Engineer: The target is a four helix bundle protein from Reichenbachiella faecimaris, possibly one domain of it: MAMTTGFVTHENLEVWIEARNLISKIYRASKKFPKEEMYELTNQIRRGAISVPSNIAEGSGRNTTKDKLQFFYISRGSLFELKTQMFVALDFNFITEKGKNDLKSTLNFVKSF

The starting design is a 63-residue minibinder: MTIRELIEILLGATRLLKMFYRATKRGAEREGTPESREDVAILSAEIRRLDALEAELERMRAS

Here is the predicted structure of the unmutated complex.
């Protein structure tokens, strides 16, 4: 393993550990998603799990703060996209759980719209 | 997935981005140029934005 110049620090190690933990948490949580009903959303969430640390890594390899910031803005955008996608997944899971417990009433309510 | 699991994932992602912004800010502070002072201001504003998100997520976790 070759030492990369200027990028192996205590802070870079901490970032790498947290990135791995984030990816693992998202993959574990997304395994609980209904596969057939949320296929595309699940794939998008998993891509987002990689996108945040990937753009951080790209930015960390840049020489100037301005170049780093471009990738930080991309990473921040991915973070907020992931936030939205995960709340959508939670809302979908709530509807599914309600369907299991009171399907007929929920179905009639939806039909009235 | 539970609301608690969702909140923990988003906290982790927020903290990850903050860690990197803070490291970059420290580097810019060491440079000490007029250009790096503007970068410090930008990074400080971004960190404050993520601090607000983290606080929101922590309130949701506590409720």
């Amino acid at each position: 393993m070759a030492m990369t110049t200027g990028f192996v620090t205590h802070e870079n190690l901490e970032v790498w550990i947290e990135a791995r933990n984030l990816i693992s948490k998202i993959y574990r949580a997304s395994k609980k998603f209904p596969k057939e009903e949320m296929y595309e959303l699940t794939n998008q969430i998993r891509r987002g799990a990689i996108s945040v640390p990937s753009n951080i890594a790209e930015g960390s390899g840049r020489n100037t703060t301005k170049d780093k910031l471009q990738f930080f803005y991309i990473s921040r955008g991915s973070l907020f996209e992931l936030k939205t996608q995960m709340f959508v997944a939670l809302d979908f899971n709530f509807i599914t759980e309600k369907g299991k417990n009171d399907l007929k009433s929920t179905l009639n309510f939806v039909k009235s719209f | 997935m539970t609301i608690r699991e969702l909140i923990e994932i988003l906290l982790g992602a927020t903290r990850l981005l903050k860690m990197f912004y803070r490291a970059t800010k420290r580097g810019a502070e060491r440079e000490g140029t007029p250009e790096s002072r503007e970068d410090v201001a930008i990074l400080s504003a971004e960190i404050r934005r993520l601090d607000a998100l983290e606080a929101e997520l922590e309130r949701m976790r506590a409720s």

How does it sit?

Analyst: All structures and outcomes here are predictions, with no binding measurements behind them. Binder helix 1 lays Leu6, Leu10, Leu16, Leu17 and Phe20 along the target's helices, from around Met86 to Ile56 and Phe72. On helix 2, Glu46 forms a salt bridge with target Arg76.

Engineer: What does methionine in place of Leu17, on helix 1, do?

Analyst: The predicted effect is neutral. Methionine keeps leucine's contacts with target Ile56, Ser75 and Arg76 and also reaches Val52 and Leu79, without evident benefit. The starting design remains the running best.

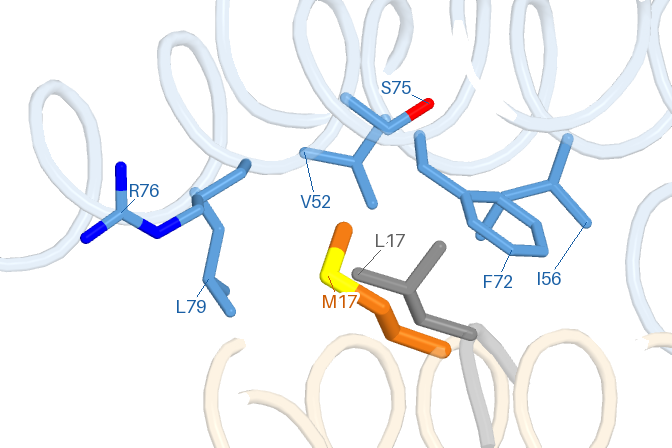
Methionine (orange) in place of Leu17 (gray), with target residues including Val52, Ile56 and Arg76 in blue. Throughout, dashed lines are the polar contacts of just the one model drawn; a bond that most other predictions lack is treated as absent in the text.

Engineer: And tyrosine in place of Glu46, on helix 2?

Analyst: That is a predicted loss. Glutamate lay against target Tyr73 and paired with Arg76. Losing the charge may be the cause, but the mutant cannot be placed reliably.

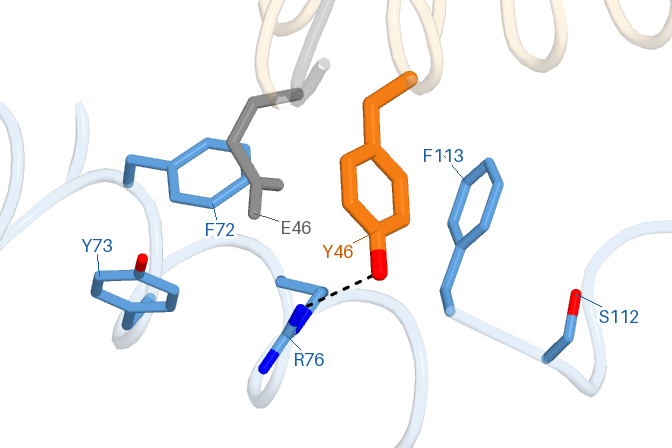
Tyrosine in place of Glu46, with target Phe72, Tyr73 and Arg76.

Engineer: Aspartate in place of Glu56, further along that helix?

Analyst: The modelled interaction is about the same. Glutamate only grazes target Lys83, so the shorter aspartate, which finds no lasting partner, probably gives up little.

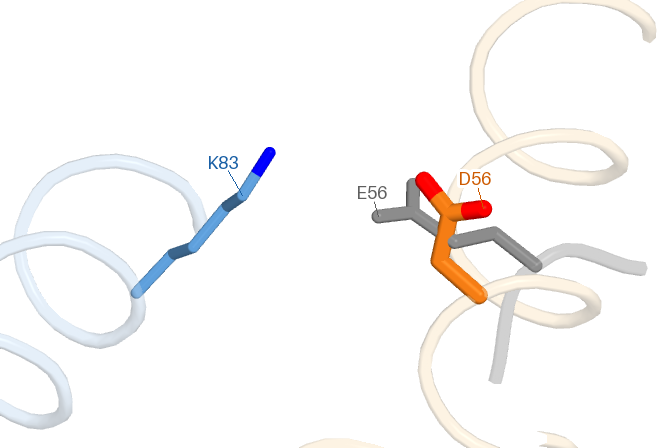
Aspartate in place of Glu56, with target Lys83.

Engineer: What about histidine in place of Met19, valine in place of Ala23 and glutamate in place of Ala28, all on helix 1?

Analyst: A large predicted gain makes this the running best. Histidine rests on target Val15 as methionine did, and valine has no stable contact. Glu28 packs and hydrogen-bonds with target Thr65, which alanine hardly reached. That bond may help, though no replacement can be credited alone. The gain comes despite binder Arg26 losing its salt bridge to target Glu11.

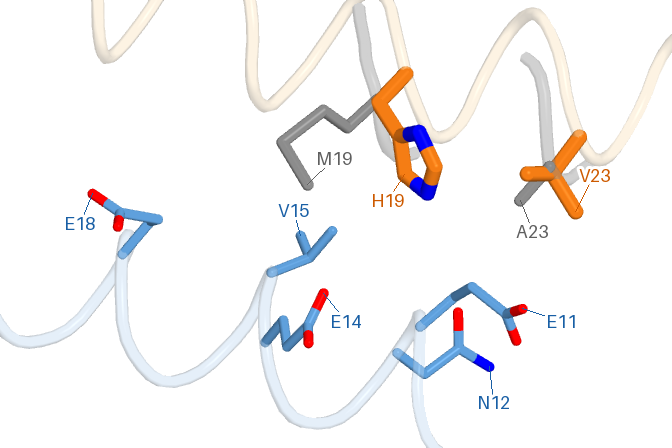
Histidine in place of Met19 and valine in place of Ala23, with target Glu11, Val15 and Glu18.

Engineer: On that design, how does glutamine in place of Leu17 fare?

Analyst: The modelled interaction gets much weaker. Glutamine hydrogen-bonds to the backbone of target Phe72, but leucine's packing against Phe72 and Arg76 goes, and the binder shifts. Since methionine was tolerated, this site appears to need a nonpolar side chain.

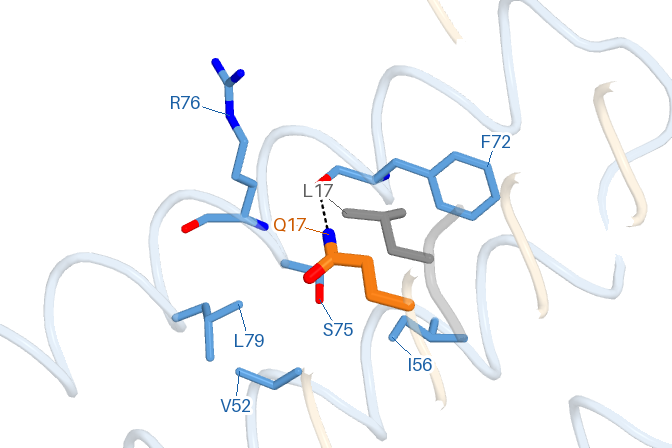
Glutamine in place of Leu17, with target Ile56, Phe72 and Ser75.

Engineer: Leucine in place of Phe20 on helix 1, with methionine in place of Arg49 and isoleucine in place of Leu53 on helix 2?

Analyst: The predicted effect is strongly negative, with no dependable binding arrangement. Phe20 spanned target Val15, Trp16, Ile56, Ser60 and Phe72. Binder Arg49 sat near the like-charged target Arg76, and Leu53 met target Leu79, Phe80 and Lys83. Removing the broad aromatic ring is a plausible cause, but it is not isolated.

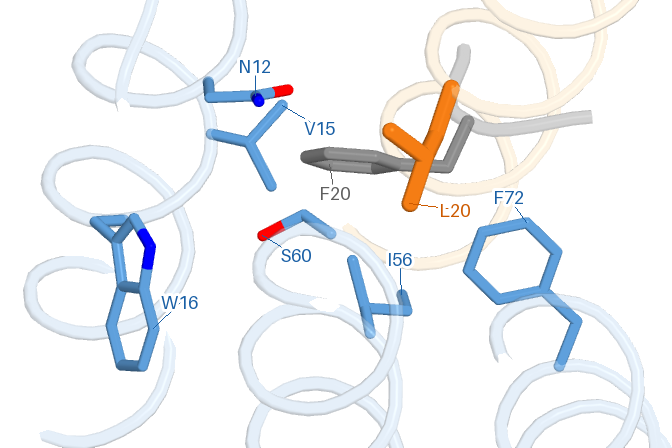
Leucine in place of Phe20, with target Trp16, Ile56 and Phe72.

Engineer: Suppose helix 1 takes arginine in place of Glu5, aspartate in place of Leu6 and isoleucine in place of Ala13.

Analyst: That brings a large predicted loss. Isoleucine extends beyond target Leu22 to Val52 and Leu79, but arginine puts positive charge beside target Lys32. Aspartate brings a charge against target Met86 and Leu90, a greasy surface leucine covered. Either mismatch could outweigh the added packing.

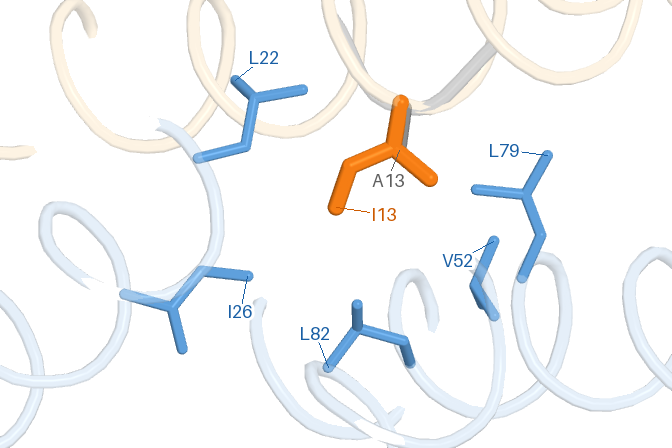
Isoleucine in place of Ala13, with target Leu22, Val52 and Leu79.

Engineer: Valine in place of Met1 at the binder's tip, serine in place of Thr14 on helix 1, and lysine in place of Glu46?

Analyst: The modelled interaction is far weaker, and the mutant's placement is uncertain. Met1 touched target Ala29, Phe33 and Met86, while Thr14 only brushed target Leu79. Lysine reverses the charge that paired with target Arg76, a likely contributor, though the replacements cannot be separated.

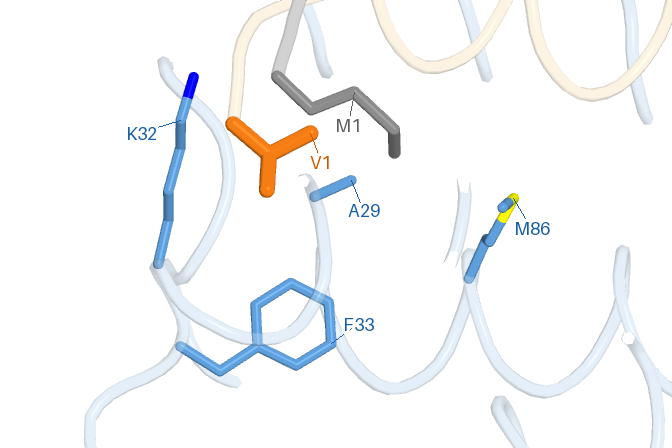
Valine in place of Met1, with target Ala29, Phe33 and Met86.

Engineer: How about tyrosine in place of Glu5, alanine in place of Leu10 and aspartate in place of Thr24, along helix 1?

Analyst: The predicted loss is large, leaving no trustworthy pose. Glu5 was marginal, Thr24 met target Thr65 and Lys68, and Leu10 nestled against target Leu82, Lys83 and Met86. Alanine may leave that space unfilled, but its share of the loss is unknown.

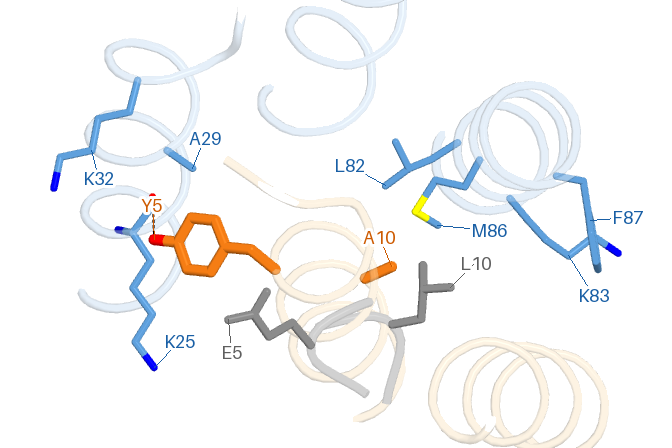
Alanine in place of Leu10 and tyrosine in place of Glu5, with target Lys32, Leu82 and Met86.

Engineer: Leucine in place of Tyr21, on helix 1?

Analyst: The predicted effect is positive, and this becomes the running best. Tyrosine touched target Leu69 and Phe72; leucine keeps only Phe72. The binder shifts, bringing its Ala13 onto target Val52 and its Leu16 onto target Glu18. The smaller side chain may let the helix settle better.

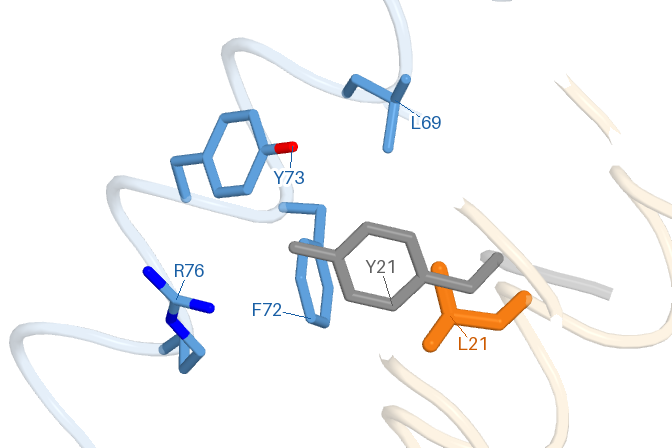
Leucine in place of Tyr21, with target Leu69 and Phe72.

Engineer: Arginine in place of nearby His19?

Analyst: The prediction is essentially unchanged, so histidine stays. It already contacts target Glu14 and Val15 and hydrogen-bonds to Glu18. Arginine forms salt bridges with both glutamates, apparently an even trade.

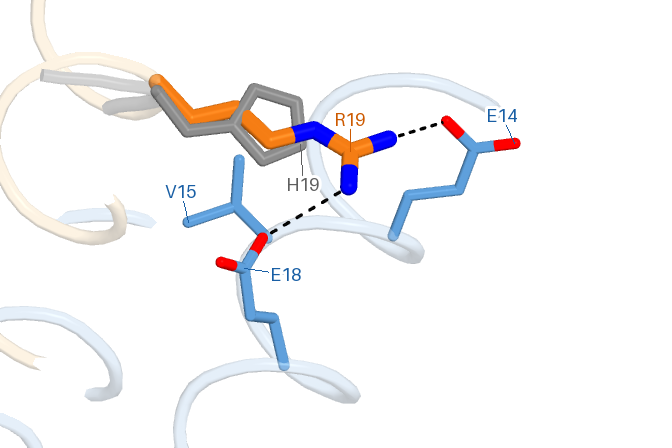
Arginine in place of His19, with target Glu14, Val15 and Glu18.

Engineer: What of lysine in place of Arg30 on helix 1, with valine in place of Glu46 and leucine in place of Glu56?

Analyst: The modelled interaction gets much weaker. The old residues formed salt bridges with target Glu11, Arg76 and Lys83, respectively, and all disappear. Lysine has no steady partner, valine retains target Phe72, and leucine finds target Phe109. That packing seemingly cannot make up for the lost charge pairing.

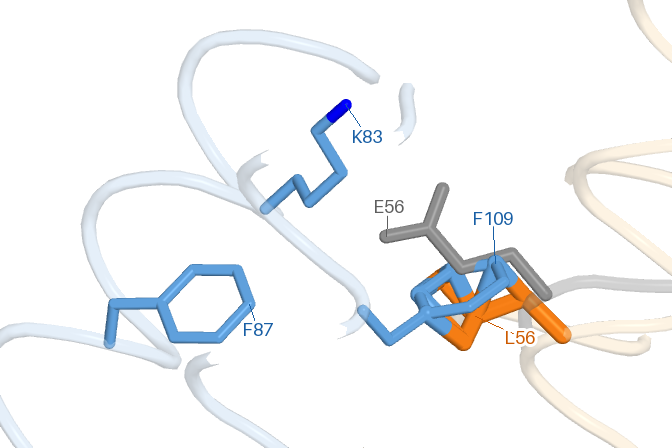
Leucine in place of Glu56, with target Lys83, Phe87 and Phe109.

Engineer: Serine in place of Met1?

Analyst: This is a predicted gain, carried forward as the running best. Serine gives up methionine's contacts with target Ala29 and Phe33, while binder Thr2 and Leu6 now pack against that phenylalanine. Removing the bulky side chain may make room for them.

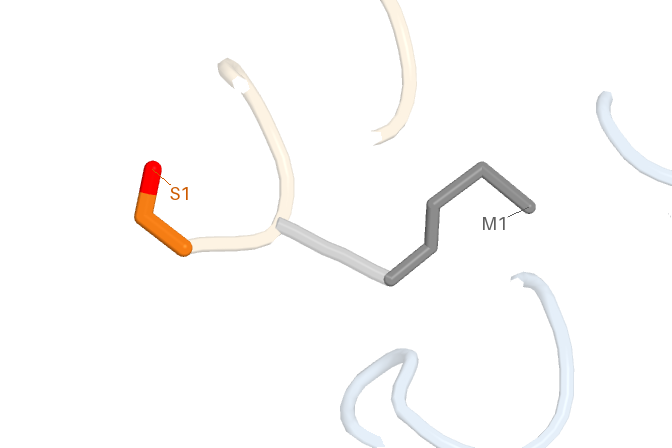
Serine in place of Met1, with the old binder laid onto the new pose.

Engineer: Valine in place of Ile9, on helix 1?

Analyst: The predicted effect is negative. Valine keeps target Ile26 and adds Leu22, Lys25 and Met86, so its own contacts do not explain the result. Elsewhere, binder Leu6, Ala13 and Leu16 leave target Ile45, Val52 and Glu18 for other partners, perhaps reflecting a poorer fit.

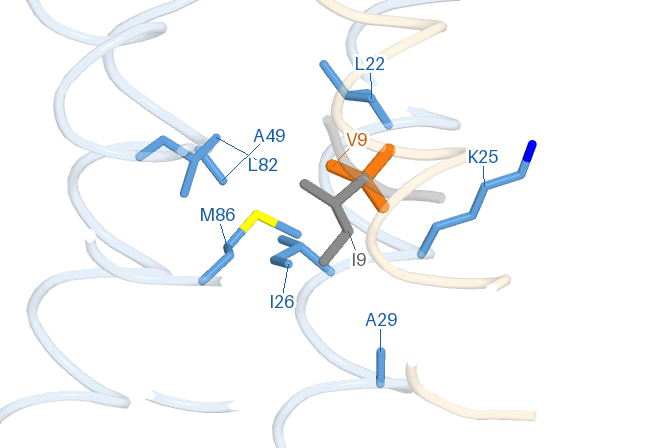
Valine in place of Ile9, with target Leu22, Lys25, Ile26 and Met86.

Engineer: And tyrosine in place of Leu21, restoring the original residue?

Analyst: The modelled interaction gets weaker. Tyrosine regains target Leu69 alongside Phe72, but the same contacts with target Ile45, Val52 and Glu18 are lost. This supports the idea that leucine lets the whole helix sit better.

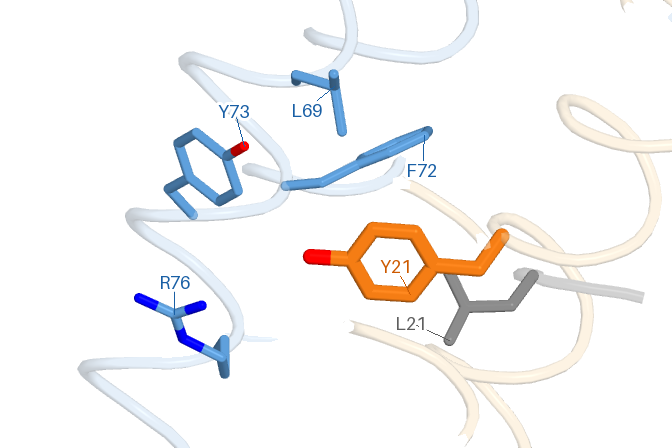
Tyrosine in place of Leu21, with target Leu69 and Phe72.

Engineer: Isoleucine in place of Glu56?

Analyst: There is no clear predicted gain or loss, and glutamate stays. The salt bridge to target Lys83 is exchanged for packing against Phe109 and Val110. As with aspartate, the position looks tolerant.

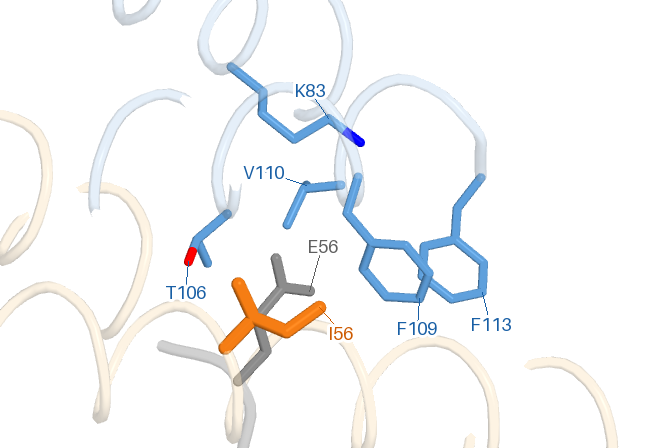
Isoleucine in place of Glu56, with target Lys83, Phe109 and Val110.

Engineer: Isoleucine in place of Leu10 and tyrosine in place of Arg15 on helix 1, plus isoleucine in place of Glu46?

Analyst: This mutant shows a predicted loss. Ile10 keeps target Met86 but loses Leu82 and Lys83, and tyrosine lacks arginine's faint contact with target Glu18. Ile46 still meets target Phe72 but cannot form the salt bridge to Arg76. Reduced packing and the missing charge could both contribute.

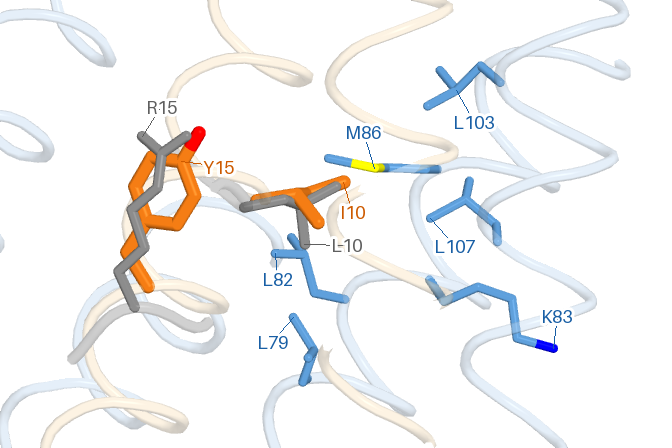
Isoleucine in place of Leu10 and tyrosine in place of Arg15, with target Leu82, Lys83 and Met86.

Engineer: Which design is best overall?

Analyst: The one carrying Ser1, His19, Leu21, Val23 and Glu28. Its modelled interaction is much stronger than the starting design's, and its interface is confidently predicted: STIRELIEILLGATRLLKHFLRVTKRGEEREGTPESREDVAILSAEIRRLDALEAELERMRAS

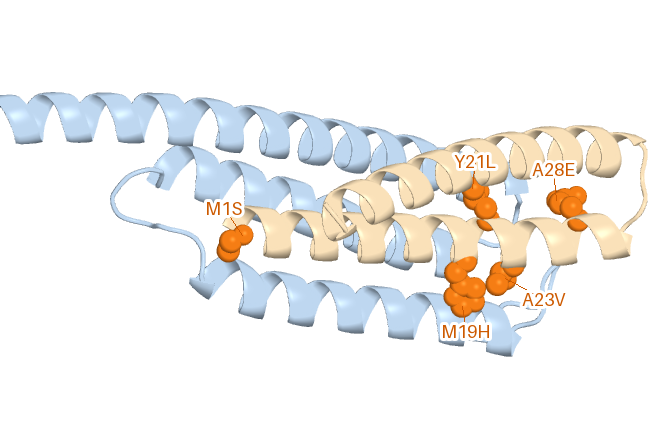
The whole final complex, with the target pale blue, the binder pale orange and side chains that differ from the start as orange spheres.

Engineer: So what does this target want from a binder?

Analyst: The predictions favor a nonpolar face on helix 1. Binder Leu6, Ile9 and Leu10 cover the region around target Ile26, Phe33 and Met86, while binder Leu16, Leu17 and the aromatic Phe20 gather around target Ile56 and Phe72. Size matters: isoleucine is preferred to valine at binder position 9, leucine to tyrosine at 21, and serine to methionine at 1.

Among polar contacts, they favor glutamate at binder position 46, facing target Arg76. Every mutant lacking it shows a predicted loss, though only the tyrosine replacement stands alone. Binder His19 and Glu28 hydrogen-bond to target Glu18 and Thr65, but their benefit is seen only together with binder Val23. Position 19 also accepts arginine, and 56 is permissive.

The predictions argue against a polar side chain at binder position 17 and, less certainly because other replacements came along, against charge at 6, positive charge at 5 or 46, and smaller side chains at 10 or 20.